Designing a minibinder for the translationally-controlled tumor protein homolog of Theileria parva

The starting design is a helical minibinder of 90 residues that lays its second and third helices against a helical face of the target, the Theileria parva translationally-controlled tumor protein homolog. All structures here are computed, and each reported effect rests on a model's rating of the interface, not on a measurement.

Target sequence: MKVYKDLYSNDEVCSDAYDHHDPFDNADLSSVAFEVKTSKVPKGEEDYGIGYNDEEGADQMNVDPNVEMVVDVVDKFGLQSLSLTKKDYSSYIRKYIQRLVATLQEKNPERVEPFKTTVSDFVKHVLANFEDFEFYVGESLDYEAGLVYAYYKGEEVSPRLVFLKDGLVEERY

Starting binder: SSDMAELILERFSPEAIDELLDEVENPEVELAIMMKLVDYMLAAYAVRKAKGGKERAEREKELRKRKEELVEAMGGSEELREAARRRAAQ

Folding the sequences together gives this model.
């Protein structure tokens, strides 16, 4: 099992228990990002090997209508909602990209040019569709570390989450 | 204009130029200038790390190219030039 930790905050933000998809169905962006599909689950429900039904085929008879429903990845990793204006995001991402580039230049300089080219396209997509996005930060509330990008695909009732790969470190358990 | 953009590079560090970008309202312009600033900073880093005269000369040529591109991008932003004038008057 691999856990993905934010490179700067060390917060756990995702794992390989969730299948990776091309971000925004765009394979050209896959070199800098991955997307996961989430599901709504009752709050505080831990995975003890019990499979959650997604909304297709869910057994509704056991759901207490007053139970708070939460996004599985958000609840499991303690991700915290963040409200940003477009200008807040552009100022944040400018500083964050510069920080990542500096880290890559020190630790993996061959990655710098591919990252710069593709991340520019990623940011353009987010800015062009800004009203469709919601954002999270890791559990420690480090607002200078990586964001988690949330959007709703089609008519899905649980968001897709997108992560910038170069801001993550894999830790094997 | 390009004259003011060149003055900005002479008067302001790359970090200070990045702070001026907080005053640019158009995010596509902000992103474009930021990417040129990153290219310039990487080229400057490469010059500092050059180990020989030929390698250094090639990297200095690249640095001049990136500087010209950054000047052109900044020259296209009146918001950035106005922010620089305010900061310089302080």
């Amino acid at each position: 099992m691999k856990v993905y930790k934010d490179l700067y905050s060390n917060d756990e933000v995702c794992s390989d228990a969730y299948d990776h998809h091309d971000p925004f169905d765009n394979a050209d962006l896959s070199s800098v990002a991955f997307e996961v599909k989430t599901s709504k689950v009752p709050k505080g429900e831990e995975d003890y090997g019990i499979g959650y039904n997604d909304e297709e085929g869910a057994d509704q008879m056991n759901v207490d209508p007053n139970v708070e429903m939460v996004v599985d990845v958000v609840d499991k990793f303690g991700l915290q909602s963040l409200s940003l204006t477009k200008k807040d995001y552009s100022s944040y991402i400018r500083k964050y990209i510069q920080r990542l580039v500096a880290t890559l230049q020190e630790k993996n300089p061959e990655r710098v040019e591919p990252f710069k080219t593709t991340v520019s396209d990623f940011v353009k997509h987010v800015l062009a569709n800004f009203e469709d996005f919601e954002f999270y930060v890791g559990e420690s509330l480090d607002y200078e570390a990586g964001l988690v990008y949330a959007y709703y695909k089609g008519e899905e009732v649980s968001p897709r989450l997108v992560f910038l790969k170069d801001g993550l470190v894999e830790e094997r358990y | 204009s390009s004259d003011m953009a060149e003055l900005i590079l002479e008067r302001f560090s790359p970090e200070a130029i990045d702070e001026l970008l907080d005053e640019v309202e158009n995010p596509e312009v902000e992103l474009a200038i930021m990417m040129k600033l990153v290219d310039y900073m990487l080229a400057a880093y490469a010059v500092r790390k050059a180990k020989g005269g030929k390698e250094r000369a090639e990297r200095e040529k690249e640095l001049r190219k990136r500087k010209e591109e950054l000047v052109e991008a900044m020259g296209g932003s009146e918001e950035l030039r106005e922010a620089a004038r305010r900061r310089a008057a302080q």

Replacements are always in the binder, and every residue named with a number of 86 or higher belongs to the target. Binder residues Asp18 and Asp22 on helix 2 and Glu30 on helix 3 face a basic patch formed by Lys87, Arg94 and Lys95. Further along helix 3, Leu31, Met34, Val38 and Leu42 cover a more hydrophobic strip that includes Ile97, Val101, Val112 and Val123. Each step is compared with the template, the best design so far, and its replacements are dropped unless stated otherwise.

1. What does V24L/E30V/L42M do? The backbone of loop residue Val24 hydrogen-bonds to Lys87, Glu30 forms salt bridges with Lys87 and Arg94, and Leu42 rests against Val101, Gln105, Val112 and Lys116. Predicted binding is much weaker. Leu24 keeps the backbone bond, but Val30 and Met42 only graze the target. Lost charge pairing and looser packing may both contribute.

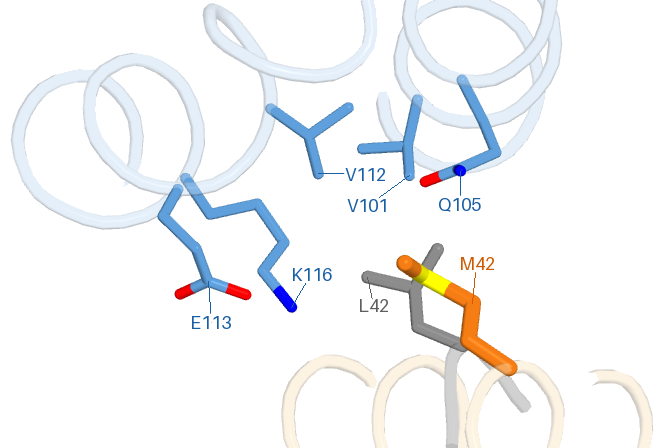
L42M, with the old side chain in gray, the new one in orange, and target residues including Val101, Val112 and Lys116 in blue. In every panel, a dashed line is a polar contact in that particular model; the description keeps to bonds found in a majority of the models.

2. How does L42F fare, with a ring replacing the leucine that lies between Val101 and Val112? The calculation strongly disfavors it. Phe42 meets Val101 and Gln105 but loses Val112 and Lys116, which suggests that shape matters here as well as hydrophobicity.

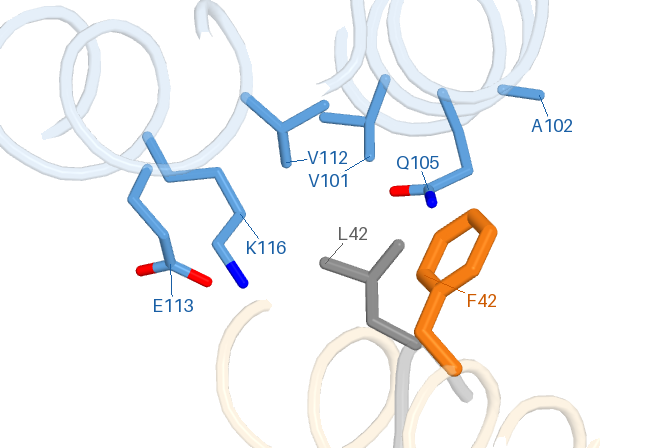
L42F beside target Val101, Gln105, Val112 and Lys116.

3. What about L42Q, which puts an amide among the same neighbors? It is expected to hurt. Gln42 hydrogen-bonds with Gln105 and Lys116 but leaves Val112, and the polar bonds apparently do not repay the lost nonpolar contact.

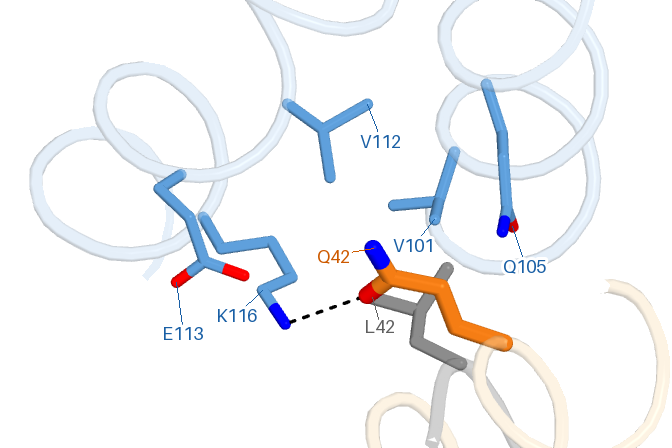
L42Q among target Val101, Gln105, Val112 and Lys116.

4. Does R85K matter? Arg85, on binder helix 5, has no lasting contact with the target. Predicted binding is essentially unchanged. Lysine makes no contact either, as seems natural for a like-charged swap away from the interface.

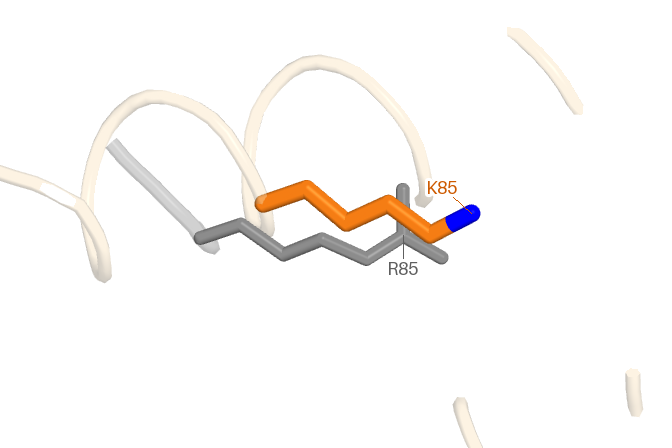
R85K, with no target residue near enough to be drawn.

5. What follows from L9E/E30V/L42M? Leu9 on helix 1 lies off the interface, while Glu30 pairs with the basic patch and Leu42 reaches Val112 and Lys116. The modelled interface deteriorates sharply. Glu9 stays clear of the target, Val30 cannot form salt bridges, and Met42 lies against Val101, Ala102 and Gln105. The two replacements shared with step 1 are the likely cause, though neither is tested alone.

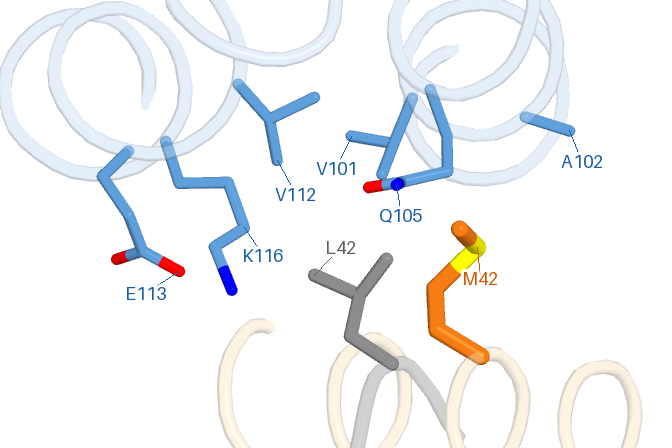
L42M near target Val101, Ala102, Gln105 and Val112.

6. How does D18Y/P27Q/D39Q compare? Asp18 bonds with Arg94 and Gln98, while on helix 3 Pro27 touches Lys86 and Leu127 and Asp39 pairs with Lys116. The set is predicted to impair binding severely. The binder can no longer be placed reliably, perhaps because two widely spaced salt bridges go at once.

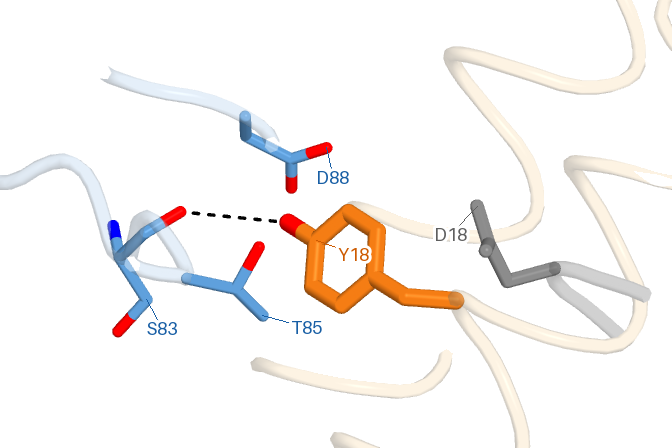
D18Y, with the old binder overlaid on the new pose, near target Ser83, Thr85 and Asp88.

7. What is the effect of E30S/L31N/Y45H? Glu30 engages Lys87, Ser90 and Arg94, Leu31 lies on Val123 and Lys124, and Tyr45, late in helix 3, leans on Gln105. Predicted binding is weaker. Ser30 retains only a hydrogen bond to Ser90, and Asn31 and His45 make glancing contacts. Lost salt bridges and reduced packing are both plausible causes.

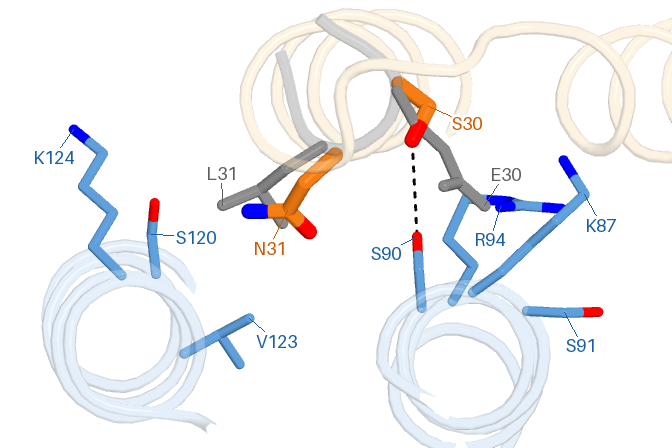
E30S and L31N with target Lys87, Ser90, Arg94 and Val123.

8. What happens with D18Q, which neutralizes the aspartate bonded to Arg94 and Gln98? It is expected to hurt a great deal. Gln18 hydrogen-bonds to both partners but makes no salt bridge, so the negative charge probably matters in this template.

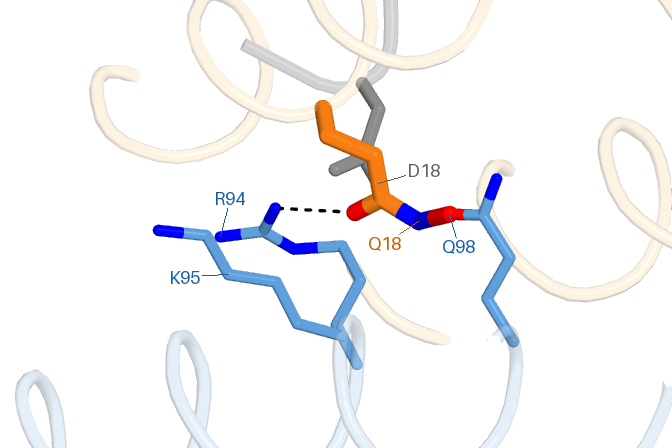
D18Q facing target Arg94, Lys95 and Gln98.

9. Where does P27W/M35Y/D39A lead? Pro27 sits against Lys86 and Leu127, and further along helix 3, Met35 and Asp39 both contact Lys116. The calculation heavily disfavors the set. No dependable binding arrangement emerges, so contacts cannot show whether added bulk or lost charge is responsible.

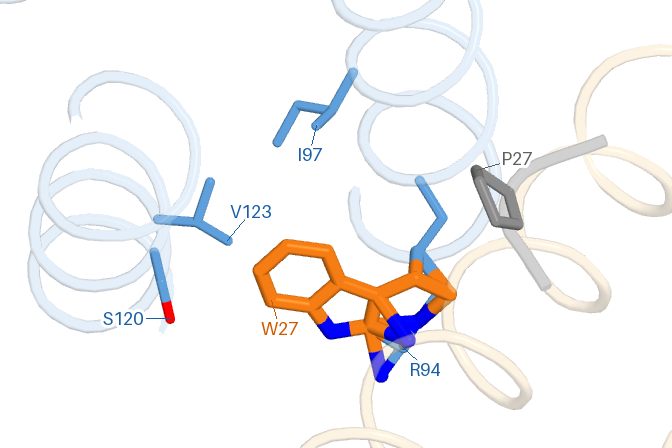
P27W, with the old binder overlaid on the new pose, near target Arg94, Ile97, Ser120 and Val123.

10. What does Y45D do, removing the ring that leans on Gln105? The modelled interface is about as good as before. Asp45 has no persistent partner, which suggests that this peripheral contact is dispensable.

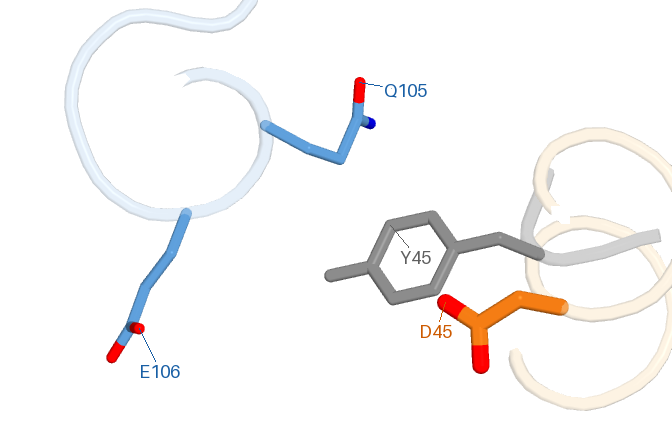
Y45D beside target Gln105 and Glu106.

11. How does L31F fare, enlarging the side chain that lies on Val123 and Lys124? It is predicted to improve binding slightly and enters the template. Phe31 spans Ile97, Ser120, Val123 and Leu127, while binder Glu28 gains a salt bridge to Lys86. The ring probably fills this largely nonpolar surface better.

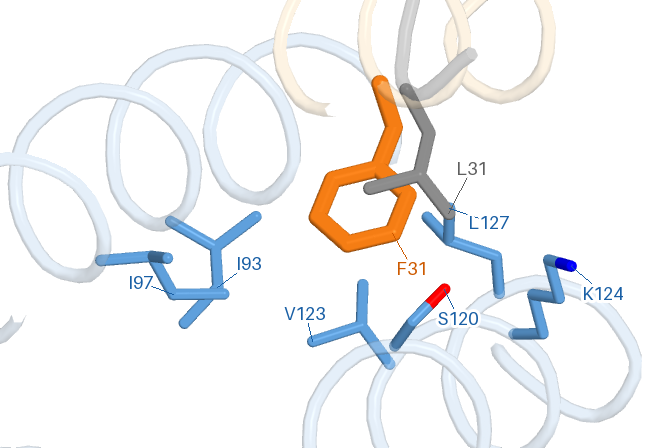
L31F among target Ile93, Ile97, Val123 and Leu127.

12. What comes of E30A/D39Y/Y45H? Glu30 pairs with Lys87 and Arg94, Asp39 pairs with Lys116, and Tyr45 touches Gln105. Predicted binding stays about level, and the template is unchanged. Ala30 touches Arg94, Tyr39 lies along Lys116 and bonds to its backbone, and His45 hydrogen-bonds to Gln105. These contacts, with a new pairing of binder Asp18 and Lys95, may offset the lost salt bridges.

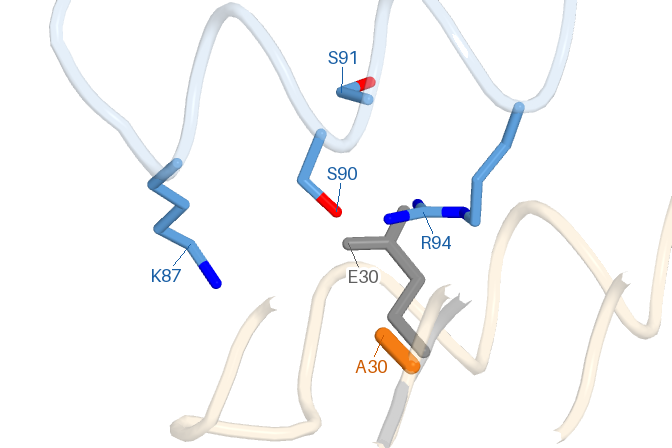
E30A opposite target Lys87, Ser90, Ser91 and Arg94.

13. What about V38L, which lengthens a valine that touches only Val101? The calculation favors it slightly, and it joins L31F in the template. Leu38 keeps Val101 and also reaches Lys116, presumably against the hydrocarbon part of that side chain.

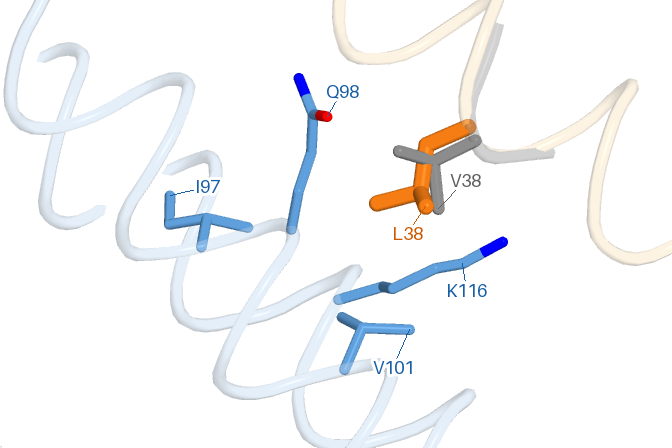
V38L with target Ile97, Gln98, Val101 and Lys116.

14. How does V24L/M41L/L63K compare? Val24 bonds through its backbone to Lys87, while Met41 on helix 3 and Leu63 on helix 4 have no regular target partner. Predicted binding is far weaker. The binder docks differently, with Leu24 on Leu127, Leu41 brushing Ser90 and Lys63 still off the interface. The contacts do not reveal why it moves.

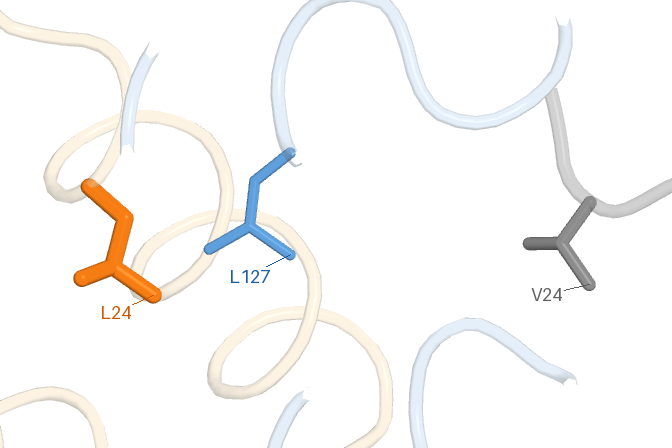
V24L, with the old binder overlaid on the new pose, beside target Leu127.

15. What does D18T do to the position that bonds with Arg94 and Gln98? The modelled interface deteriorates. Thr18 keeps the backbone bond to Arg94 and the hydrogen bond to Gln98, leaving the missing salt bridge as the likely cost, as in step 8.

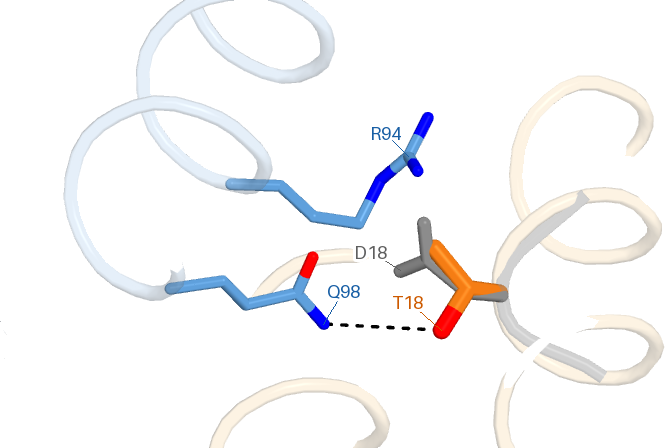
D18T next to target Arg94 and Gln98.

16. What is the effect of D18T/M34G/L42V? In the template, Asp18 pairs with Arg94, Met34 covers Arg94, Ile97 and Gln98, and Leu42 touches Val101 and Lys116. Predicted binding is stronger, and all three replacements are carried forward. Thr18 now touches Lys95, Gly34 only skims Arg94, and Val42 rests on Val112, while binder Glu19 and Asp22 gain salt bridges to Lys95. Smaller side chains may let the helices settle differently. D18T alone was disfavored, so context matters, but no single replacement can take the credit.

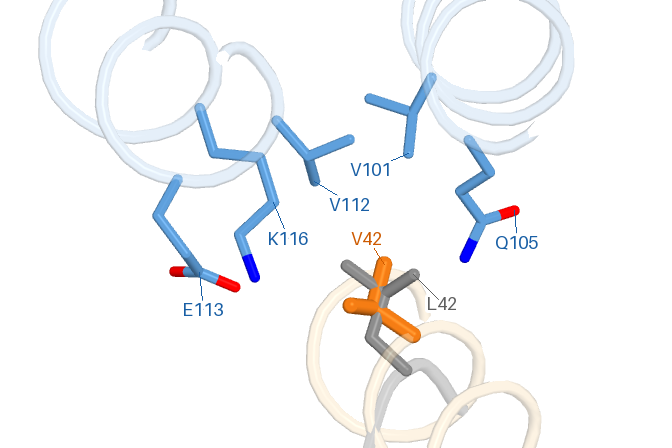
L42V among target Val101, Gln105, Val112 and Lys116.

17. What follows from E19W/F31T/V42Q? Glu19 on helix 2 pairs with Lys95, Phe31 nestles among residues including Ile93, Ile97, Val123 and Leu127, and Val42 touches Val112. The set is expected to hurt greatly. Trp19 lies on Lys95 without a salt bridge, Thr31 reaches only Ser90 and Leu127, and Gln42 trades Val112 for Val101 and Gln105. Losses of charge pairing and hydrophobic packing probably add up.

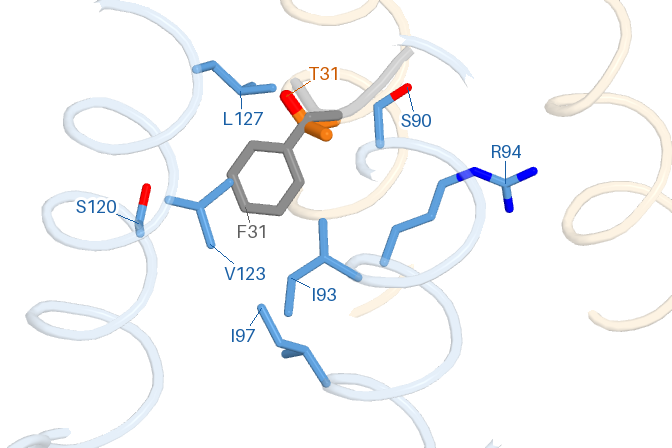
F31T with target Ser90, Ile93, Ile97, Val123 and Leu127.

The best design of the series is the template from step 16, carrying D18T/L31F/M34G/V38L/L42V. Its interface is modelled with confidence, and its predicted binding is much stronger than that of the start.

Final binder: SSDMAELILERFSPEAITELLDEVENPEVEFAIGMKLLDYMVAAYAVRKAKGGKERAEREKELRKRKEELVEAMGGSEELREAARRRAAQ

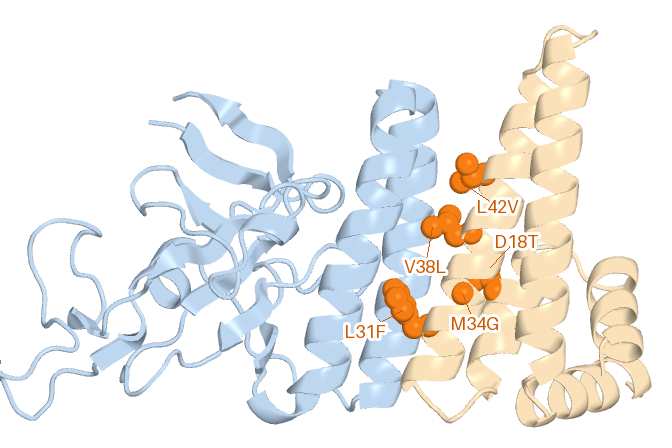
The whole final complex, with the target in pale blue, the binder in pale orange, and side chains that differ from the start as orange spheres.

The predictions favor a binder that meets the target's basic residues with acids and its nonpolar strip with well-fitted hydrophobic side chains. In the best design, binder Glu19, Asp22, Glu28 and Glu30 pair with the cluster of Lys86, Lys87, Arg94 and Lys95, and Asp39 pairs with Lys116. Position 18 prefers aspartate when changed alone, and threonine is favored only alongside Gly34 and Val42. On helix 3, the calculation prefers phenylalanine at 31, leucine at 38 and a branched aliphatic residue at 42, while position 45 appears tolerant.

The predictions argue against phenylalanine or glutamine at 42 and, on the evidence of combined replacements only, against methionine there or small polar residues at 31. Removing an interface acid is best avoided unless new contacts can make up for it.